# Mutating an antibody against a Tox-REase-7 domain-containing protein

The target is a Tox-REase-7 domain-containing protein from Skermanella stibiiresistens, possibly a single domain of it. The site combines a largely nonpolar helical patch with nearby loops and charged side chains.

Target sequence: MTVSLNKRFGDAFEAAALSAIRSVVKKTRSYSHALRRITYPDARTDTFLAEVKSGAEVTLTPQIAAQLSIAKEEGLLYYLVVNMQTQVAPEVLARISSHAPSGAEGVAKGMVVRFETSSGKFFRY

Starting antibody Fv: VH: EVQLVESGGGLIQPGGSLRLSCAASGLTVGDNLMSWVRQAPGKGLEWVSVIFWNGLTYYADSVKGRFTISRDNSKNTLYLQMNSLRAEDTAVYYCARGYLTLDSWGQGTLVTVSS VL: DIQMTQSPSSLSASVGDRVTITCQASQDIEDYLNWYQQKPGKAPKLLIYDADKLQTGVPSRFSGSGSGTDFTFTISSLQPEDIATYYCQQSYSANPTFGQGTRLEIK

A model of the two together, with the target as the first chain:
Amino acid sequence: MTVSLNKRFGDAFEAAALSAIRSVVKKTRSYSHALRRITYPDARTDTFLAEVKSGAEVTLTPQIAAQLSIAKEEGLLYYLVVNMQTQVAPEVLARISSHAPSGAEGVAKGMVVRFETSSGKFFRY
Amino acid sequence: EVQLVESGGGLIQPGGSLRLSCAASGLTVGDNLMSWVRQAPGKGLEWVSVIFWNGLTYYADSVKGRFTISRDNSKNTLYLQMNSLRAEDTAVYYCARGYLTLDSWGQGTLVTVSS
Amino acid sequence: DIQMTQSPSSLSASVGDRVTITCQASQDIEDYLNWYQQKPGKAPKLLIYDADKLQTGVPSRFSGSGSGTDFTFTISSLQPEDIATYYCQQSYSANPTFGQGTRLEIK
């Protein structure tokens, strides 16, 4: 049985990025009340949610929208981890921005970071 | 208290170039999303461009390739370089903090593109 | 691009009246809708973000509601200083677009 090379690269990137975060990796069932949607973030702690993406482009998908909504509802930071070549759509980047409007409740705070598998280092997007 | 003050507007011929400035106080331009928004006389508002804290820039299709947003963090100033100006670029140009939500605005500077 | 349609385009009302303005998006935008006030000769001012959240320092007579495609802006008791044009704006997509505006006058 043959596994797609693209899937194998994505899985290897995810594993390396999550290992470098040095946290207990749990895909915990999480629910957005505002969007009425279940999602499984790649990592979740008492203080943050994290999602790892290795594709060419990250857009505002139902999964990311739900995770942002959950982070907003529960007061968690949201981290989006991408590779060195991934392009993040501006509407996703703006929603994770630490520059959210003053006094705007429910805007998720956090950061988009690049992970370089060869060095094991994170860089601010 | 946030203050944004635009300057550099004026009368220009079609095909000409003009550079707008926005001097900021009460916020740090380099730490924020900063946008330009325009309003043609008697018309509604149109978002033009944004620069992110990391220097990434995005543009409305109507100005892509002709306008360049930039900043000088040492002067806490935002810029809009406008090239190949057309009559339909005639508007009051506002500098604003933000992108998808624009929570502080300057008073605007008028650009008139006319023969 | 997401088109934003406001109704009415203009209205007149008396001081103390309840004023309602509607905004319709050409697609589902969840609750990502803002309302701005622009007084004559002035820059726009953010009043409401995320459909129903009041910006700091904005009087409580202003409110918003709605989700999906249909949104409502309300002034509970019109004041003389509320003479302005009001704009809705979707904050959902990469190109944030505005309604055409509603001009409000005092009788």

Binder residues carry H: for the heavy chain or L: for the light chain, and target residues have no prefix. Numbering is sequential along each chain rather than by an antibody scheme. Every structure and change in binding here is computed, not measured.

In the starting model, heavy-chain loops surround the helical residues P90, L93 and A94, while the light chain reaches L35, L60, K72 and R95. This is the first working design, the best so far against which each variant is compared.

## H:F52->Y/H:N54->S

H:F52 rests against P90, L93 and A94, and H:N54 hydrogen-bonds to the backbone of Y125. Together the mutations are predicted to weaken binding greatly. No reliable pose emerges. A hydroxyl may be unwelcome on the nonpolar patch, but the two effects cannot be separated.

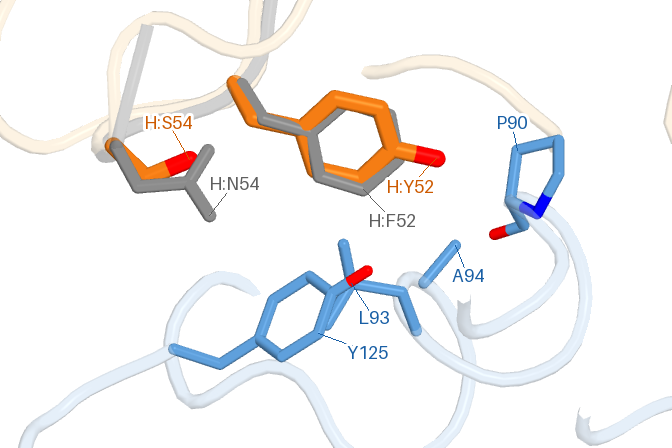
H:F52->Y/H:N54->S laid onto the earlier pose, with old side chains gray, new ones orange, and target residues P90, L93, A94 and Y125 blue. Each close-up shows one of several predicted models, with close polar atoms joined by dashes; the text goes by what most predictions agree on, which may be fewer bonds.

## H:L56->I

H:L56, in CDR-H2, lies against Y125. With isoleucine, the modelled interaction gets weaker. The binder's placement becomes uncertain, so contacts offer no explanation, though branching nearer the backbone may fit this loop poorly.

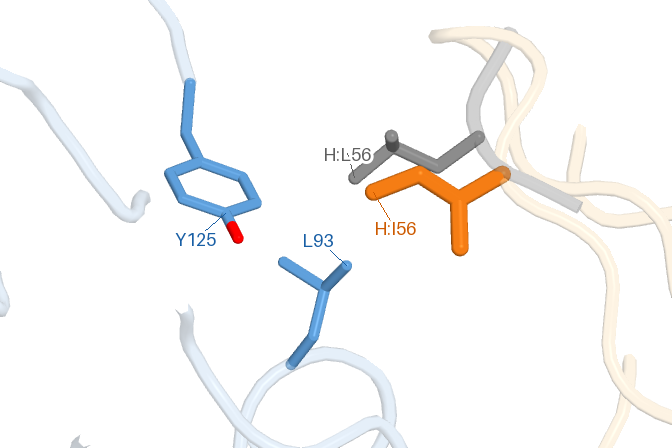
H:L56->I with target residues L93 and Y125.

## H:Y99->K

In CDR-H3, H:Y99 covers P90 and A94. Lysine is predicted to weaken binding sharply. The model settles on no dependable arrangement, plausibly because a flexible, charged chain is a poor substitute for a broad ring on a nonpolar surface.

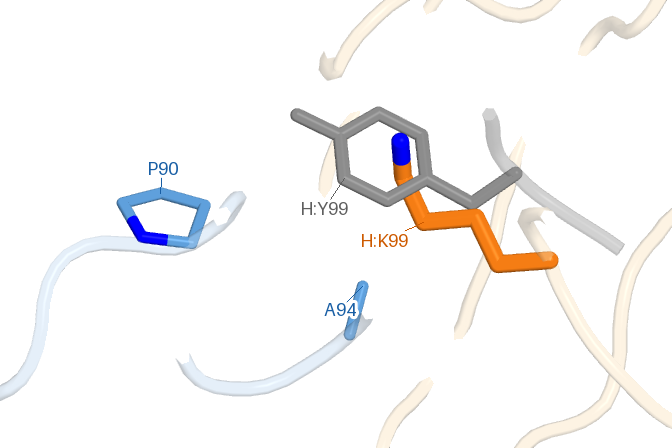
H:Y99->K beside target residues P90 and A94.

## H:F52->N

This variant changes only the phenylalanine that meets P90, L93 and A94. The modelled interaction gets much weaker. Its geometry is unresolved, but small, polar asparagine probably cannot replace the ring's hydrophobic packing.

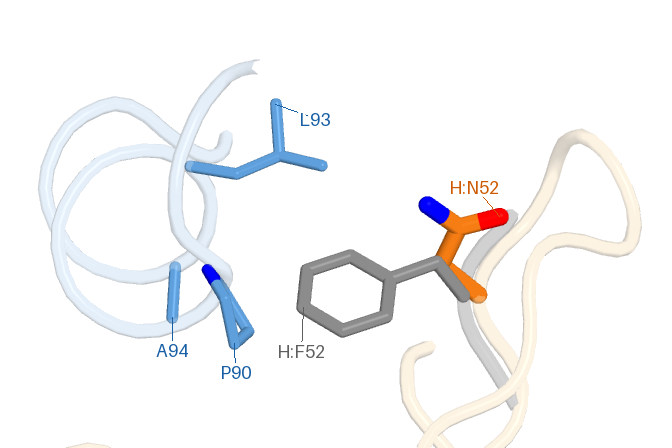
H:F52->N laid onto the earlier pose, with target residues P90, L93 and A94.

## H:N54->V

Valine replaces the asparagine that hydrogen-bonds to the Y125 backbone. Predicted binding weakens greatly, and the starting sequence remains the working design. There is no trustworthy pose to inspect. Valine's side chain cannot form that bond, but it may also distort a loop conformation that asparagine adopts easily.

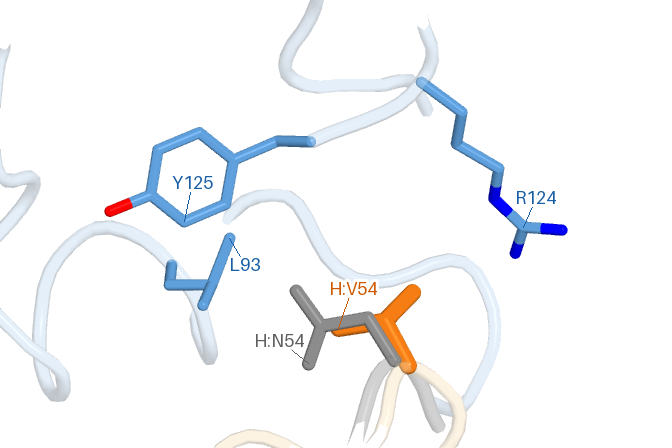
H:N54->V laid onto the earlier pose, with target residues L93, R124 and Y125.

## L:E30->T

In CDR-L1, the charged L:E30 sits against hydrophobic L35. Threonine is predicted to strengthen binding greatly, and this variant becomes the working design.

L:T30 still touches L35, and new contacts join L:D31 to L35, L:Y32 to L60 and H:L100 to R95. Removing a charge beside leucine probably lets the surfaces settle together. The hydrogen bonds from H:N54 to Y125 and from the L:Y92 backbone to R95 disappear, so neither seems indispensable.

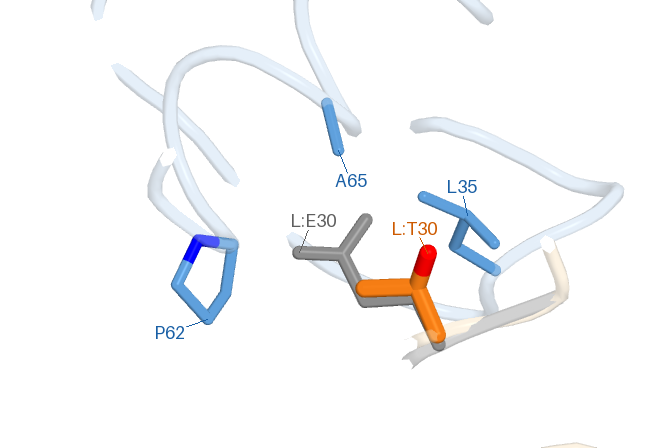
L:E30->T with the old binder laid onto the new pose, near target residues L35, P62 and A65.

## L:A94->G

L:A94, in CDR-L3, only grazes P90 and E91. On changing it to glycine, the modelled interaction gets far weaker. No convincing pose remains. So light a contact hardly explains the loss, and glycine may instead make the loop too flexible.

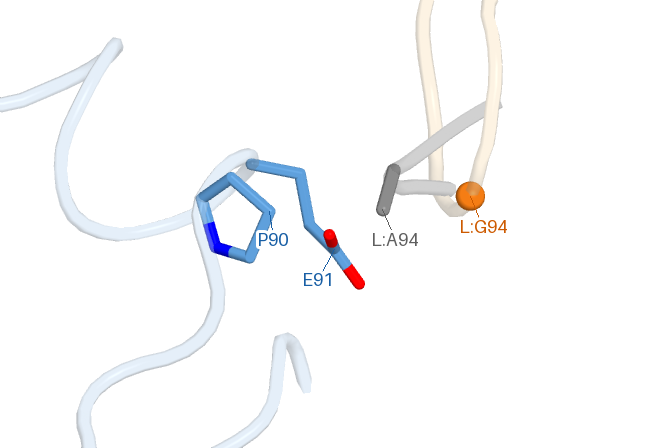
L:A94->G near target residues P90 and E91.

## L:Y92->S/L:A94->V

L:Y92 leans on L60, while L:A94 lies at the edge of P90 and E91. The pair is predicted to weaken binding. Valine now presses against P90, but serine only brushes L60 and E91. Losing the ring may outweigh the added packing, although neither mutation is tested alone.

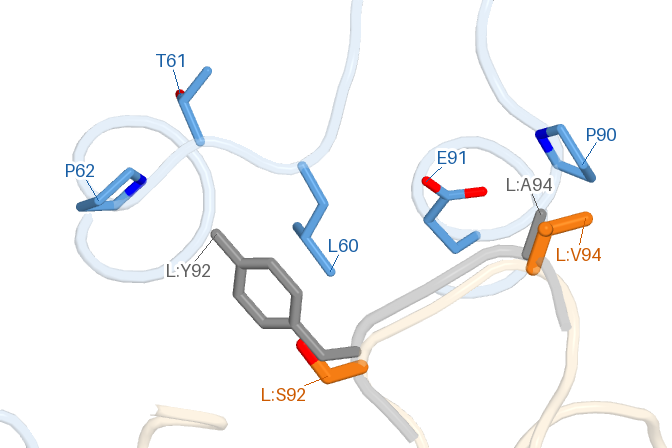
L:Y92->S/L:A94->V with target residues L60, T61, P62, P90 and E91.

## L:D31->E

L:D31 touches L35 in the working design. Lengthening it to glutamate makes the modelled interaction weaker. The L35 contact persists, leaving the cause unclear, though a longer acid presumably does nothing to ease the mismatch with leucine.

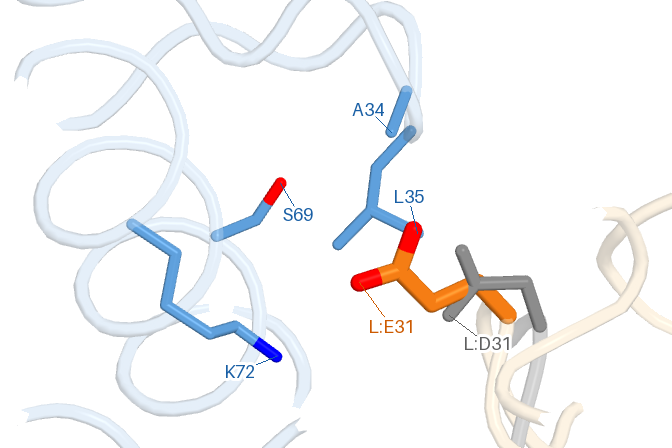
L:D31->E with target residues A34, L35, S69 and K72.

## H:L100->H

H:L100 lies across E91, A94 and R95. Histidine here is predicted to weaken binding. It keeps E91 and R95 but loses A94, suggesting that a flat, polar ring follows this helix less well than leucine.

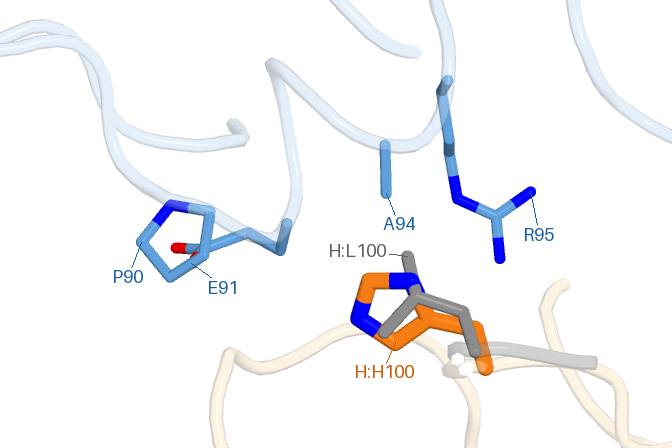
H:L100->H against target residues P90, E91, A94 and R95.

## L:D50->P

L:D50, in CDR-L2, forms a salt bridge with K72. With proline, the modelled interaction gets much weaker, so the working design still carries only L:E30->T. The complex cannot be placed with confidence. Proline removes the charge and also constrains the backbone, so the salt bridge need not be the cause.

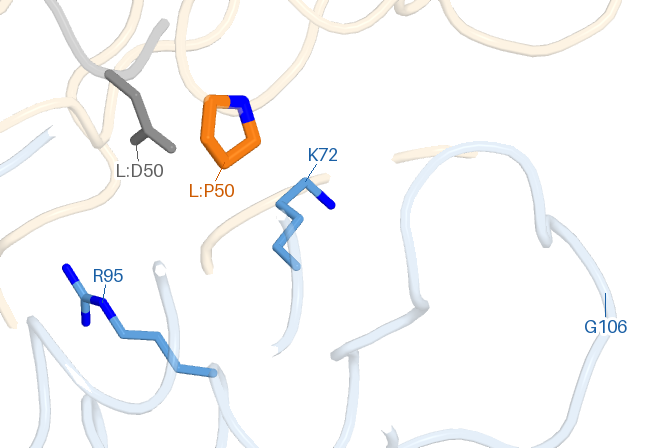
L:D50->P with target residues K72, R95 and G106.

## H:G30->S/L:T30->L

H:G30 has no consistent partner on the target, whereas L:T30 meets L35. This combination is predicted to strengthen binding, and both mutations are carried forward. H:S30 likewise makes no lasting contact, while L:L30 rests on L35. A better hydrophobic match is the likely reason, but an indirect contribution from serine cannot be excluded.

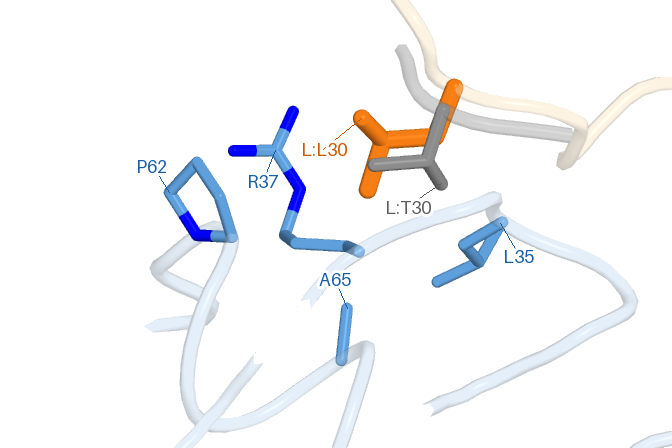
L:T30->L among target residues L35, R37, P62 and A65.

## H:T101->S/L:D31->I

H:T101 contacts E105, and L:D31 lies against L35. The modelled interaction gets stronger, and the pair joins the working design.

L:I31 covers both A34 and L35, while H:S101 has no stable contact. The L:L30 contact with L35 and the L:D50 salt bridge with K72 are lost. Replacing an acid with a hydrophobic side chain beside this nonpolar loop may more than repay those losses, though the variant isolates neither mutation.

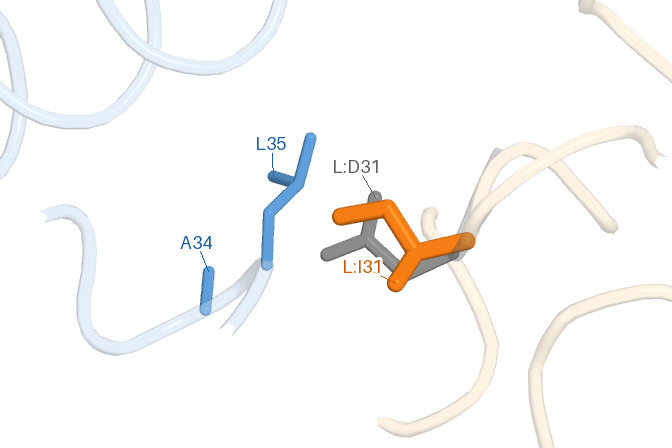
L:D31->I beside target residues A34 and L35.

## H:W53->P

The bulky H:W53 of CDR-H2 now rests on S97. Proline is predicted to strengthen binding and is kept in the working design.

H:P53 itself only skims H99, but the pose shifts: H:L33 reaches A100, H:F52 reaches H99, and L:L30 regains L35. The benefit appears indirect, with less bulk or a stiffer loop perhaps letting other residues fit better.

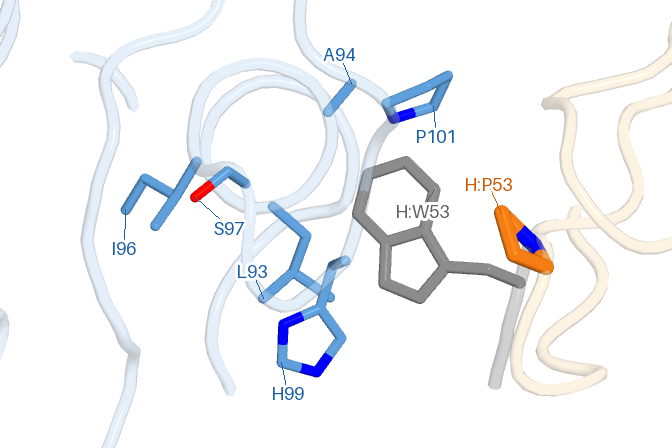
H:W53->P with target residues L93, A94, I96, S97, H99 and P101.

## H:D31->N/H:Y99->F

H:D31 makes glancing contact with P101, and H:Y99 sits on P90 and A94. These conservative mutations leave the modelled interaction weaker.

H:N31 brushes H99, and H:F99 retains the ring's partners. L:S91 gains a hydrogen bond to R95, but H:L33 loses A100 and H:F52 loses H99. That lost packing may explain the result, and either mutation could be responsible.

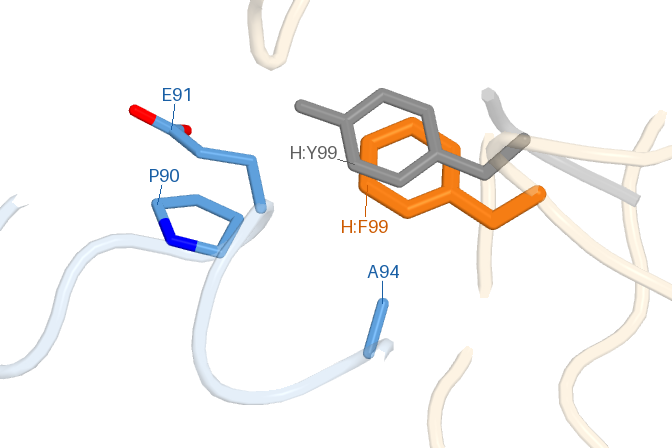
H:Y99->F with target residues P90, E91 and A94.

## L:Y49->W/L:S91->N

The framework residue L:Y49 has no persistent target contact at this stage, while the L:S91 backbone hydrogen-bonds to R95. Predicted binding is essentially unchanged, and the pair is not adopted.

L:W49 reaches E105, L:N91 adds hydrogen bonding to R95, and H:L100 also picks up R95. The cost of stripping water from these charged target residues may cancel the gains.

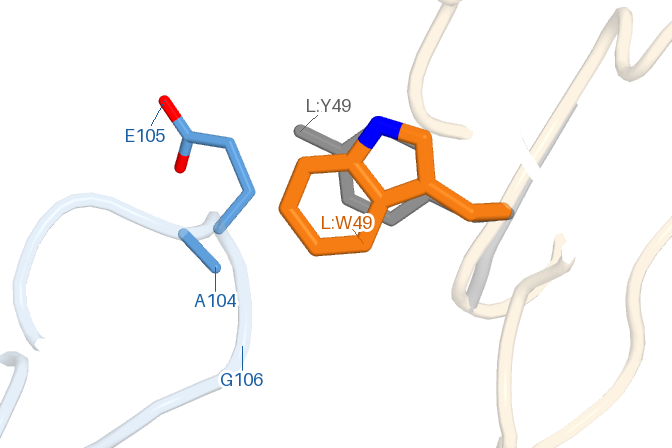
L:Y49->W near target residues A104, E105 and G106.

## H:L56->F

H:L56 now lies just within reach of L93 and H99. With phenylalanine, the modelled interaction stays about the same, so leucine is retained. The ring finds no regular partner, which probably explains why its extra surface adds nothing.

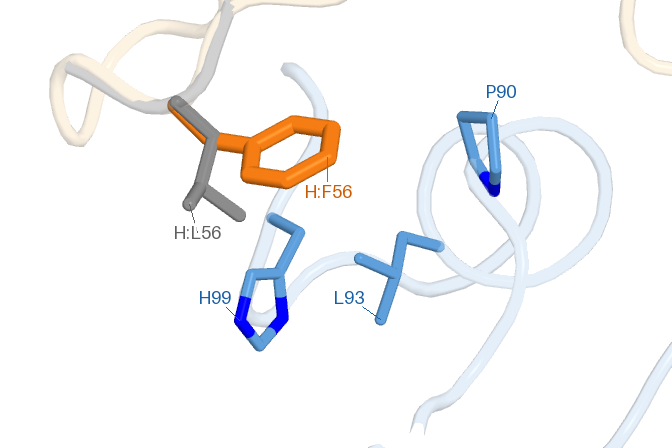
H:L56->F with target residues P90, L93 and H99.

## The resulting design

The best design is the one reached with H:W53->P. It differs from the start by H:G30->S/H:W53->P/H:T101->S/L:E30->L/L:D31->I and is predicted to bind far more strongly, with a confidently modelled interface.

Final sequence: VH: EVQLVESGGGLIQPGGSLRLSCAASGLTVSDNLMSWVRQAPGKGLEWVSVIFPNGLTYYADSVKGRFTISRDNSKNTLYLQMNSLRAEDTAVYYCARGYLSLDSWGQGTLVTVSS VL: DIQMTQSPSSLSASVGDRVTITCQASQDILIYLNWYQQKPGKAPKLLIYDADKLQTGVPSRFSGSGSGTDFTFTISSLQPEDIATYYCQQSYSANPTFGQGTRLEIK

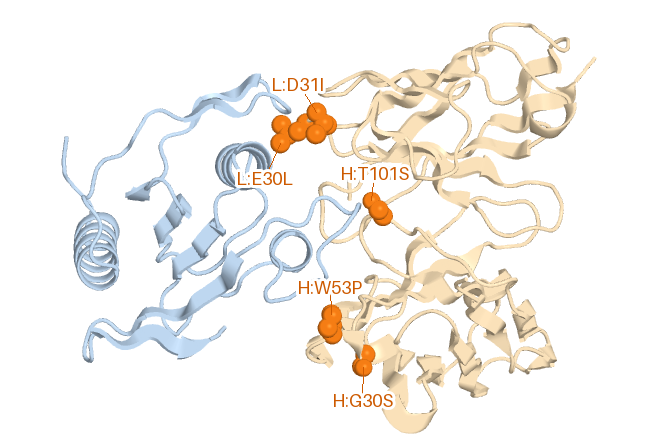
The whole final complex, with the target pale blue, the binder pale orange and side chains that differ from the start as orange spheres.

## What this target wants from a binder

The predictions favor hydrophobic cover over P90, L93 and A94. Aromatic H:F52 and H:Y99 supply it, supported by H:L33, H:Y58 and L:A94, with leucine preferred to histidine at H:100 beside E91. Nearby, L:Y32 meets L60, A65 and R95, L:Y92 lies on L60 and hydrogen-bonds to its backbone, and the L:S91 backbone bonds to R95.

Around L35, the models favor uncharged side chains over acids, with leucine at L:30 and isoleucine at L:31 in the best combination. They also prefer proline to tryptophan at H:53, apparently for the fit it allows elsewhere.

The predictions argue against small polar or charged replacements for the central rings, β-branched residues at H:54 and H:56, glycine at L:94 and proline at L:50. Added contacts alone do not ensure stronger predicted binding, so each mutation is best judged by its effect on the whole interface.